# Mutating a minibinder against a bacterial Cys-tRNA deacylase

The target is bacterial Cys-tRNA(Pro)/Cys-tRNA(Cys) deacylase.

Target sequence: MAIAKTNAVRLLDRLGAPYELRDYEVDPEDLVAESVARKIGLPPEQVFKTLVARGDKHGVCLAVVPADCELDLKALAKATGDKKIDTVPLKEVEPLTGYIRGGVTAMGCKKAYPVYLEETAELFDLISVSAGVRGVQVLLAPGDYIRAVAARVAAIAKPRTG

Starting minibinder: MIDFDRYPSDPEAAVIQPDDPRYRYFRLRFEADGRPGVLRIFRRIGGTEFRVRVVDADGRILADLRFPDATEVVALYRELRALR

Structure prediction before any mutation:
């Protein structure tokens, strides 16, 4: 494998956390996490996307939800203790995290933000998240992920209606 | 109300307690028709199979179900939440 290690992968190496990397072909016109799940051969419920949100009281946090779900902003605000919370504009994602769209991960961000993880993650042996670069996912145990990012587990995802 | 006959039953349900060392225990809360409920979820350590108990607001066990993996448990959970 000739993939350069990202900050996210270096974090996992430092922690001694086992992980698997899976490559996929990047389509610049389709960066949707559900498409990523299909490309790496995993159910979309097992693949998690990382969203950057900002609350009115506590500031920026990261919300980690299944690829086939929407972020429940009301539930997230309740978990963070904010009155209102919204995802940040896309142009702010890279300055805030150090990662570009389609490669956002909570692991190894340039600044330490609170991380909220959808509670269904813990049902899986392994979950998939971005490695911090387009075209590469990391599979790891949810317990190791929680430890790596100090995640707080909550019910913050809502399924898309059909 | 969901028709639990659509899901595989677990007729050999032993008395599994949350502290049983053979299982990793989870709870997922839901609300149906304004009434709270809970899924008591047991995953066999060393395997992929789940036992799931659907419990109503009064603590009655509505169903004992068996699933081969986590994705099917998530599917049940999402169906329950859609009922509100």
């Amino acid at each position: 494998m000739a993939i350069a290690k990202t900050n996210a992968v270096r974090l996992l190496d430092r922690l001694g956390a086992p992980y698997e990397l899976r490559d996929y072909e990047v389509d610049p016109e389709d960066l949707v996490a559900e498409s990523v799940a299909r490309k790496i051969g995993l159910p979309p419920e097992q693949v998690f996307k990382t969203l950057v949100a900002r609350g009115d009281k506590h500031g920026v946090c990261l919300a980690v939800v299944p690829a086939d779900c929407e972020l429940d902003l009301k539930a997230l605000a309740k978990a963070t203790g904010d009155k209102k919370i919204d995802t940040v504009p896309l142009k702010e994602v890279e300055p805030l995290t150090g990662y570009i769209r389609g490669g956002v991960t909570a692991m190894g961000c340039k600044k330490a933000y609170p991380v909220y993880l959808e509670e269904t993650a813990e049902l899986f042996d392994l979950i998939s998240v971005s490695a911090g670069v387009r075209g590469v996912q990391v599979l790891l145990a949810p317990g190791d992920y929680i430890r790596a990012v100090a995640a707080r587990v909550a019910a913050i995802a809502k399924p898309r209606t059909g | 109300m969901i028709d639990f006959d659509r899901y595989p039953s677990d007729p050999e349900a032993a008395v599994i307690q949350p502290d049983d060392p053979r299982y990793r225990y989870f709870r997922l809360r839901f609300e149906a028709d304004g009434r709270p409920g809970v899924l008591r979820i047991f995953r066999r350590i060393g395997g992929t199979e789940f036992r799931v108990r659907v419990v109503d607001a009064d603590g009655r066990i509505l169903a004992d179900l068996r699933f081969p993996d986590a994705t099917e448990v998530v599917a049940l959970y999402r169906e329950l939440r859609a009922l509100r």

All structures and binding changes described here are computational predictions, not experimental observations.

## Step 1: R43E+F50Y+T71I

This combination ranks worse than the starting design, which remains the incumbent. Binder Arg43, on strand 2, forms a salt bridge with target Asp125, whereas Glu43 puts a like charge beside it. That repulsion probably outweighs the added contacts, which include a hydrogen bond from binder Tyr50 to the backbone of target Leu123 and packing of binder Ile71 against target Glu45.

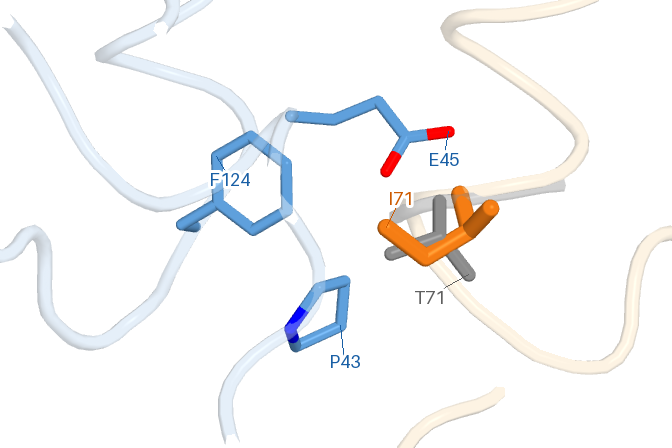
T71I, with the old side chain in gray, the new one in orange, and target Pro43, Glu45 and Phe124 in blue. The close-ups each come from a single predicted structure, whose polar contacts are dashed; only those that persist from model to model count as bonds in the text.

## Step 2: R43Y+V74M

The pair is predicted to be strongly deleterious, and the binder can no longer be placed reliably. Tyrosine cannot replace the salt bridge to target Asp125. On helix 2, binder Val74 sits against target Glu45, Thr120 and Phe124, where a longer methionine may not fit. Either mutation could be responsible.

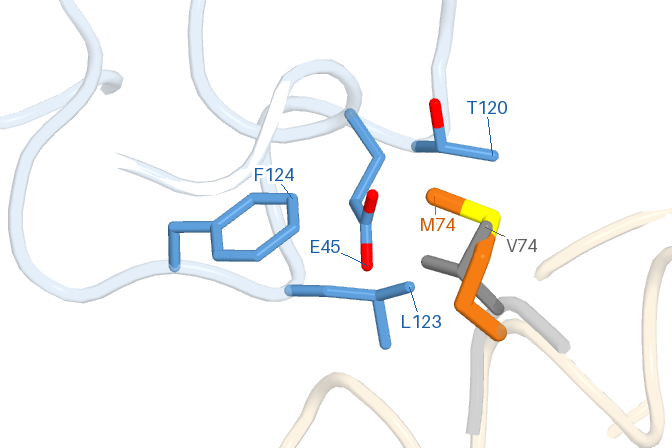
V74M beside target Glu45, Thr120, Leu123 and Phe124.

## Step 3: L28V+R43L

This variant comes out far behind in the prediction, with no dependable binding mode. Leucine removes the positive charge facing target Asp125, while valine shortens the strand 1 side chain that rests against target Glu119. The lost charge is a recurring suspect, though it is not tested alone.

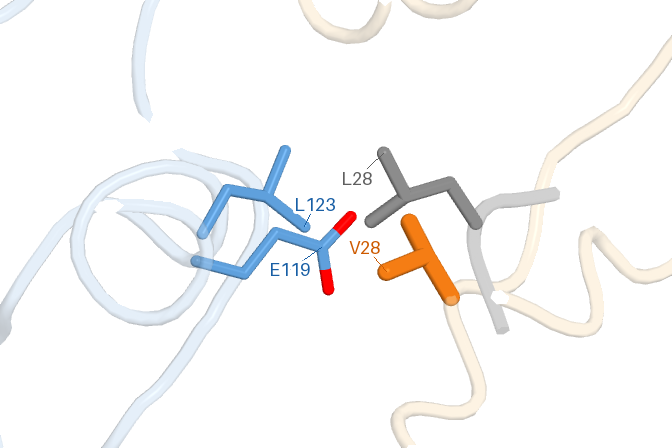
L28V near target Glu119 and Leu123.

## Step 4: R43A+F50A+Y77R

Together these rank far worse, and the geometry of the complex becomes uncertain. The alanines strip away the side chains that meet target Asp125 and Leu123. Binder Tyr77 normally hydrogen-bonds to target Glu119 and lies against Thr120; arginine could in principle pair with that glutamate, but it does not rescue this combination.

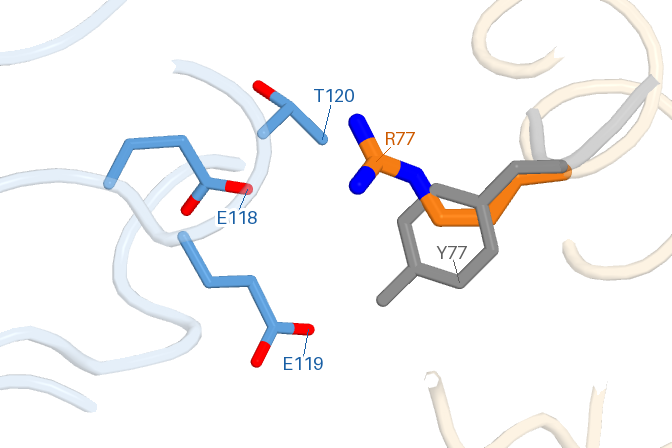
Y77R, laid onto the incumbent's pose, with target Glu118, Glu119 and Thr120.

## Step 5: R24L+L28G+Y77K

The predicted effect is strongly deleterious, leaving no trustworthy pose to inspect. Binder Arg24 only grazes target Glu122, so the other mutations are easier to rationalize. Glycine removes the side chain contacting target Glu119 and tends to destabilize strands, while lysine lacks the ring that binder Tyr77 sets against target Thr120.

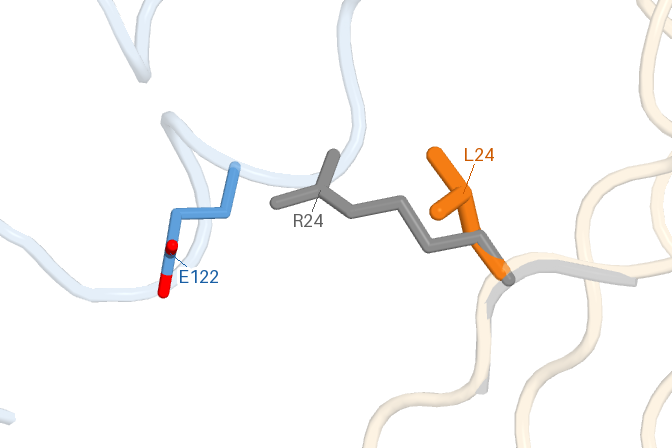
R24L, superimposed on the incumbent's pose, near target Glu122.

## Step 6: R43S+T71Y

This pair comes out behind in the prediction. Binder Tyr71 keeps threonine's contacts with target Pro43 and Phe124 and adds a hydrogen bond to Gln46. However, binder Ser43 makes no lasting contact, and binder Phe26 loses its packing against target Glu122. The new hydrogen bond apparently cannot make up for the missing salt bridge.

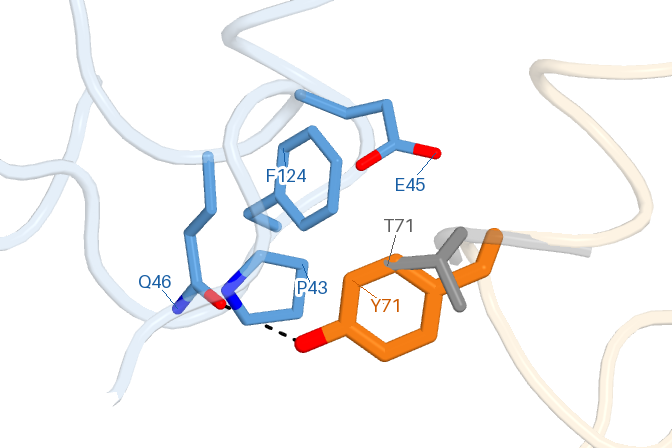
T71Y among target Pro43, Glu45, Gln46 and Phe124.

## Step 7: R24N+R81M

The double mutant ranks far worse and has no convincing docked position. Binder Arg81, on helix 2, hydrogen-bonds to the backbone of target Ala157, and methionine has no side-chain donor to do the same. Removing two arginines also makes the binder more negative, which may be unfavorable opposite this acidic surface.

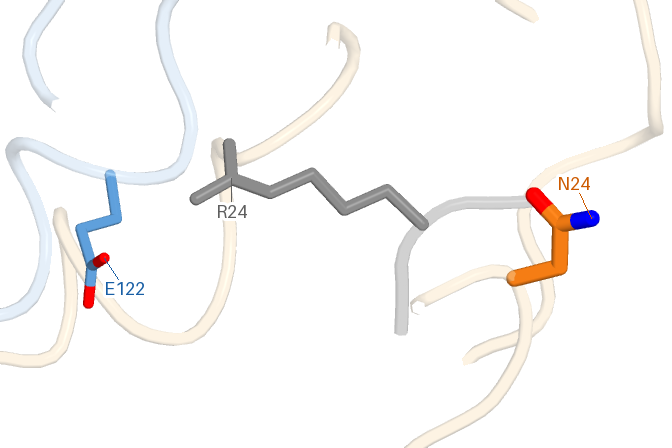
R24N, placed on the incumbent's pose, next to target Glu122.

## Step 8: R40E+R43K

This combination is predicted to be beneficial and becomes the incumbent, so both mutations carry forward. Binder Lys43 keeps the salt bridge to target Asp125 without arginine's packing, suggesting that charge is what matters there. Binder Tyr77 also gains packing against target Glu119. Binder position 40 has no steady target contact before or after, but an indirect contribution cannot be excluded.

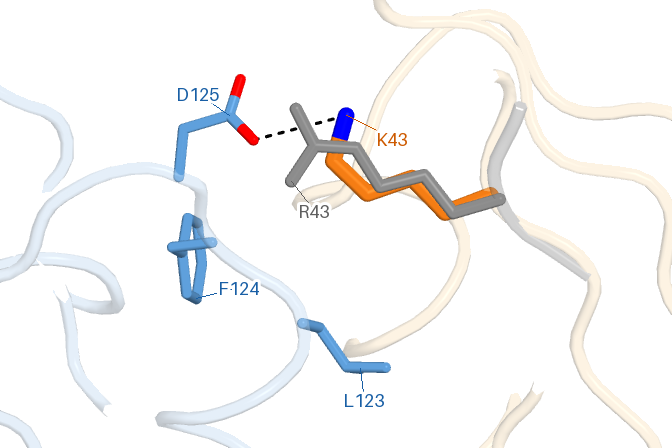
R43K alongside target Leu123, Phe124 and Asp125.

## Step 9: T71N+Y77R+R78K

Against the new incumbent, this variant ranks far worse. Binder Arg77 forms a salt bridge with target Glu119, and binder Lys78 pairs with target Glu45 as well as the existing partner, Asp68. But the tyrosine's packing against target Glu119 and Thr120 is gone, and binder Asn71 only brushes the surface. Extra charge pairs seem a poor exchange for close packing here.

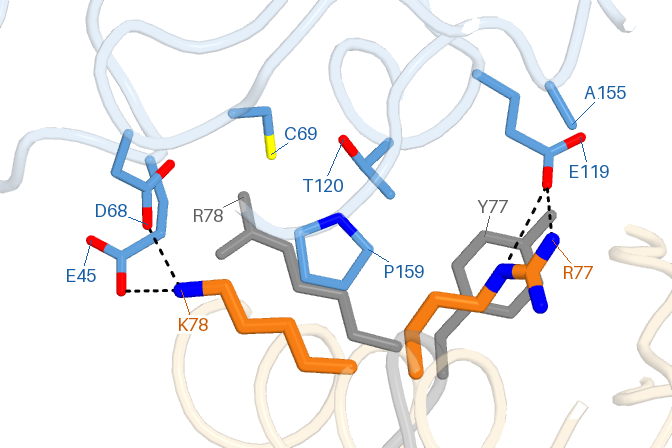
Y77R+R78K with target residues including Glu45, Asp68, Glu119 and Thr120.

## Step 10: F26Y+T71I+V73Y

These mutations are predicted to be strongly deleterious. Binder Phe26 lies against target Glu122 and Leu123, whereas Tyr26 hardly reaches Glu122. Binder Ile71 broadens its contacts and Tyr73 still meets target Leu123, yet binder Leu28, Ile41 and Val74 lose packing against target Glu119, Leu123 and Thr120, respectively. The added bulk may prop the surfaces apart.

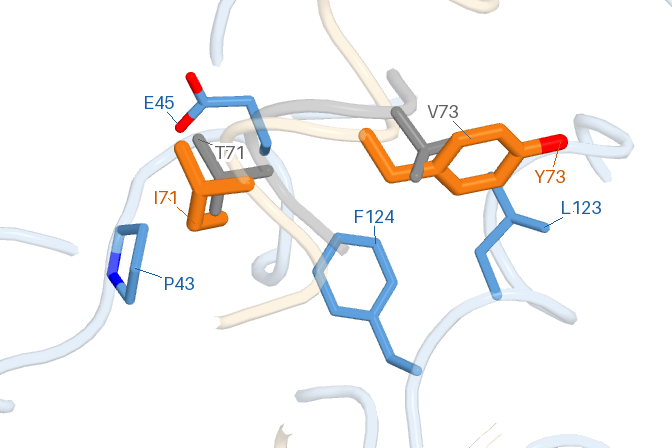
T71I+V73Y facing target Pro43, Glu45, Leu123 and Phe124.

## Step 11: R29K+K43M+A70V

The variant falls far behind in the prediction. Binder Met43 trades the salt bridge with target Asp125 for packing against Leu123. Binder Val70 keeps alanine's partners, target Leu123 and Phe124, and binder position 29 stays off the interface. New salt bridges from binder Arg24 to target Asp125 and binder Arg81 to target Glu119 do not compensate, so the placement of the charge may matter.

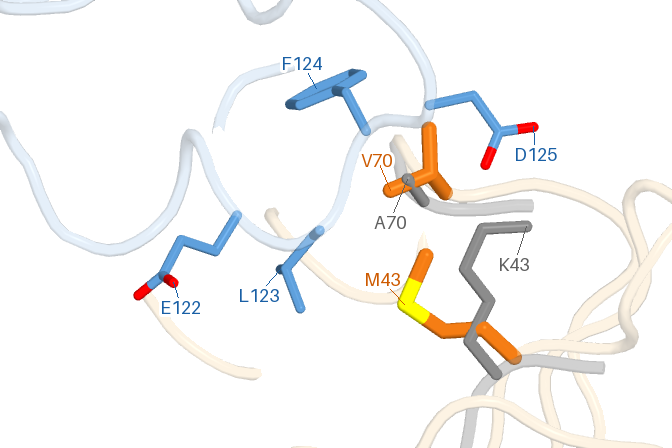
K43M+A70V with target Glu122, Leu123, Phe124 and Asp125.

## Step 12: K43H+T71K

This pair ranks far worse than the incumbent. Histidine is shorter than lysine and mostly uncharged at neutral pH, and binder His43 makes only glancing contact with target Leu123 and Asp125. Binder Lys71 rests against target Glu45 as threonine does, forming no salt bridge to offset the lost one.

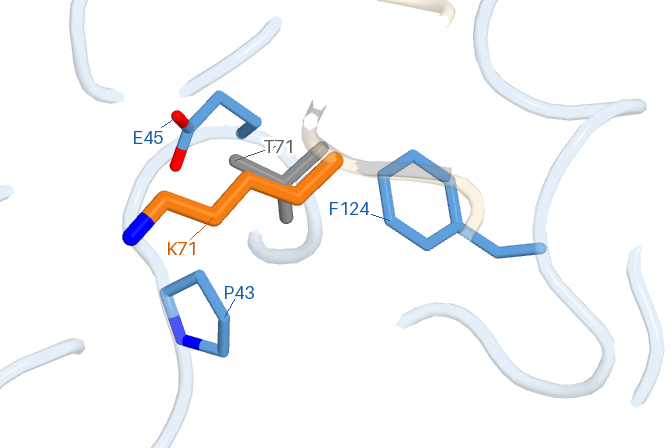
T71K near target Pro43, Glu45 and Phe124.

## Step 13: F50R+Y77F

The combination is predicted to be deleterious. On strand 3, binder Arg50 replaces packing against target Leu123 with a hydrogen bond to its backbone and a salt bridge to Asp125. Binder Phe77 retains the ring contacts but cannot hydrogen-bond to target Glu119. That loss, or the reduced packing by binder Phe26, Leu28 and Ala70, could explain the result.

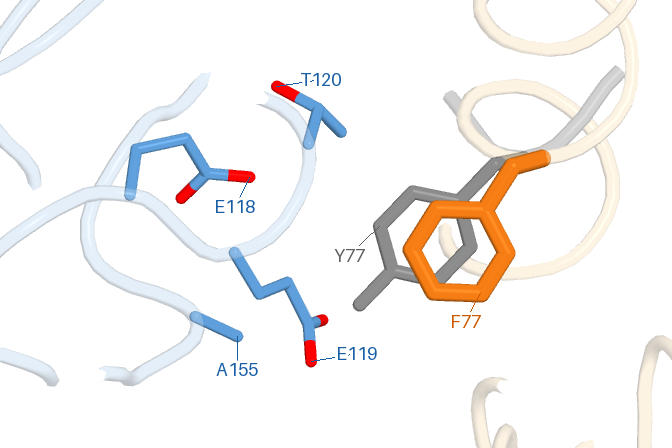
Y77F beside target Glu118, Glu119, Thr120 and Ala155.

## Step 14: I41K+A70R+R81L

This set comes out far behind, and the prediction does not settle on a reliable complex. Binder Ile41 and Ala70 both contact target Leu123, with Ala70 also meeting target Phe124. Long, charged side chains probably suit that hydrophobic patch poorly. Binder Leu81 also cannot supply arginine's hydrogen bond to target Ala157.

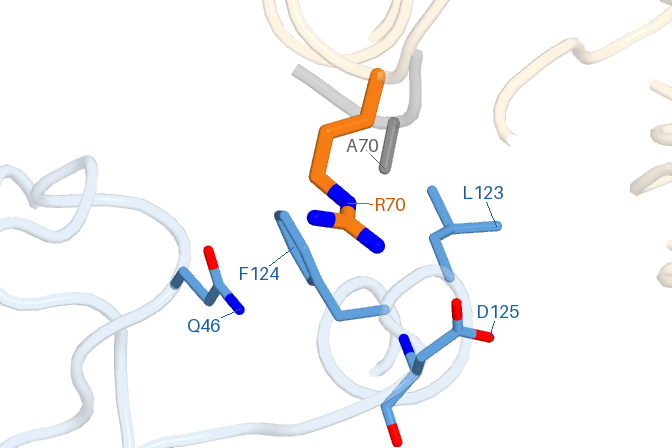
A70R, laid onto the incumbent's pose, with target Gln46, Leu123, Phe124 and Asp125.

## Step 15: F26V+A70H+V73W

The triple mutant ranks far worse, with its placement on the target unresolved. All three binder positions contact target Leu123 in the incumbent. Shrinking Phe26 while putting rings in place of Ala70 and Val73 plausibly leaves a gap on one side of that leucine and crowds the other.

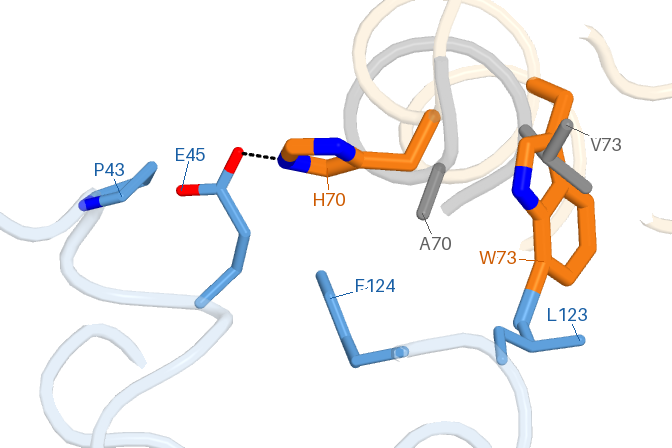
A70H+V73W with target Pro43, Glu45, Leu123 and Phe124.

## Step 16: R27E+E31R+T71V

This variant comes out ahead in the prediction, and all three mutations join the incumbent. Binder Val71 swaps threonine's hydroxyl for a methyl and contacts target Pro43 instead of Glu45, a reasonable nonpolar match. Binder Val74 gains target Leu123 and binder Arg81 gains a salt bridge to target Glu119, while binder Leu28 and Ala70 lose some packing. Neither charge reversal on strand 1 makes a steady target contact, but valine cannot be given sole credit.

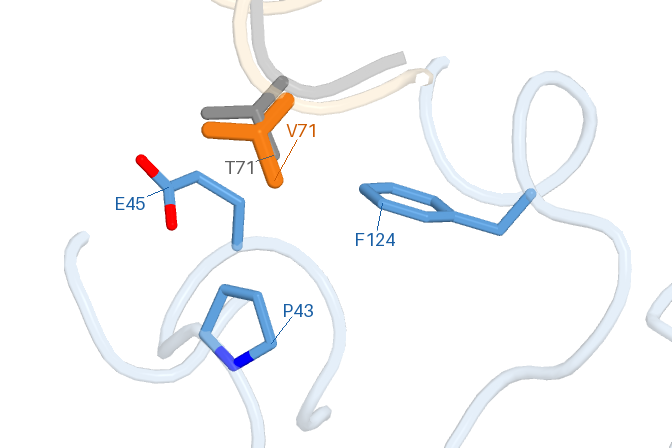
T71V next to target Pro43, Glu45 and Phe124.

## Step 17: F4L+S9P+D64S

These mutations rank worse than the updated incumbent. Binder loop positions 4 and 9 and strand 4 position 64 have no stable target contact in either design. Elsewhere, binder Val74 loses target Glu45 and Leu123, while binder Leu28, Ala70 and Val71 gain packing. These mixed changes do not clearly explain the outcome.

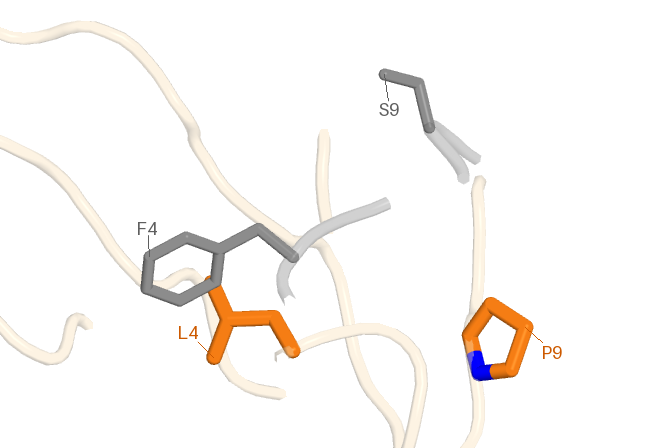
F4L+S9P, with no target residue close enough to draw.

## Step 18: V71S+V74I+R81Q

The set is predicted to be strongly deleterious. Binder Gln81 loses everything arginine provides: salt bridges to target Glu118 and Glu119, packing against Ala155 and the hydrogen bond to Ala157. Binder Ser71 exchanges packing against target Pro43 for a hydrogen bond to Glu45, and binder Ile74 keeps valine's partners. The binder also shifts, with its Ile41 and Tyr77 losing packing. The missing arginine looks like the main cause, though it is not isolated.

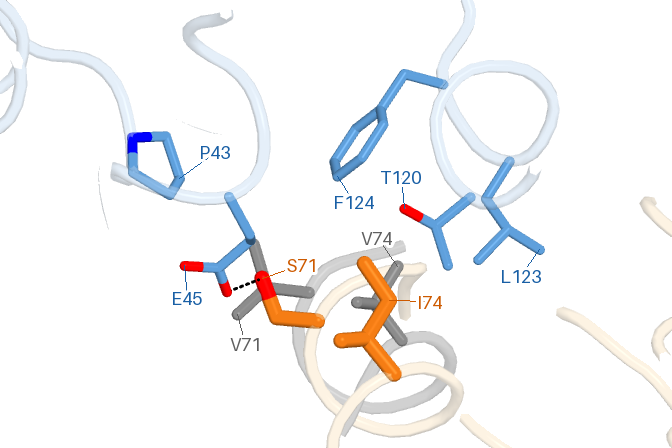
V71S+V74I among target Pro43, Glu45, Thr120, Leu123 and Phe124.

## What this target wants from a binder

The best design is the incumbent from step 16. It carries R27E+E31R+R40E+R43K+T71V, ranks far better than the start, and has a confidently predicted interface.

Final sequence: MIDFDRYPSDPEAAVIQPDDPRYRYFELRFRADGRPGVLEIFKRIGGTEFRVRVVDADGRILADLRFPDAVEVVALYRELRALR

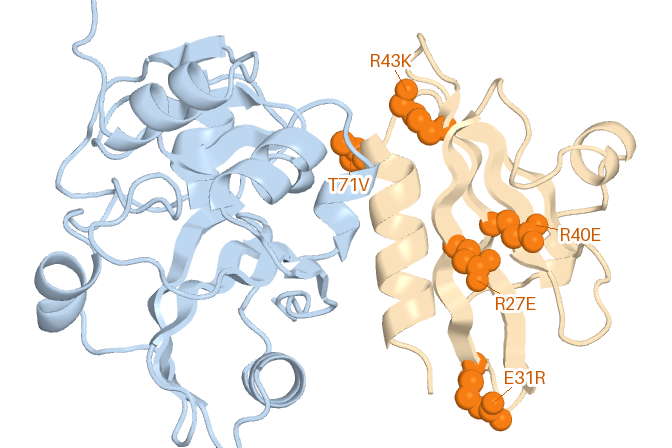
The final complex, with the target in pale blue, the binder in pale orange, and side chains that differ from the start as orange spheres.

The predictions favor close nonpolar packing around target Leu123 and Phe124, bordered by positive charges that meet the target's acidic residues. Because every step combines mutations, the preferences at individual positions are inferences.

On the binder, Phe26 and Ile41 cover target Leu123 from the sheet, while the compact Ala70 and Val74 meet target Phe124 from helix 2. A small nonpolar residue, valine, suits binder position 71 opposite target Pro43. Binder position 77 favors tyrosine, which offers both ring packing and a hydrogen bond to target Glu119.

Around that core, the predictions favor lysine or arginine at binder position 43 for target Asp125, and retain binder Arg78 for target Asp68. Binder Arg81 appears especially useful because it reaches target Glu118, Glu119, Ala155 and the Ala157 backbone at once.

The changes to avoid in the binder are removing the positive charge at 43 or 81, enlarging 70, 73 or 74, replacing Phe26 or Tyr77, and putting charges into the hydrophobic patch. Variants that add polar contacts while giving up these features still rank worse.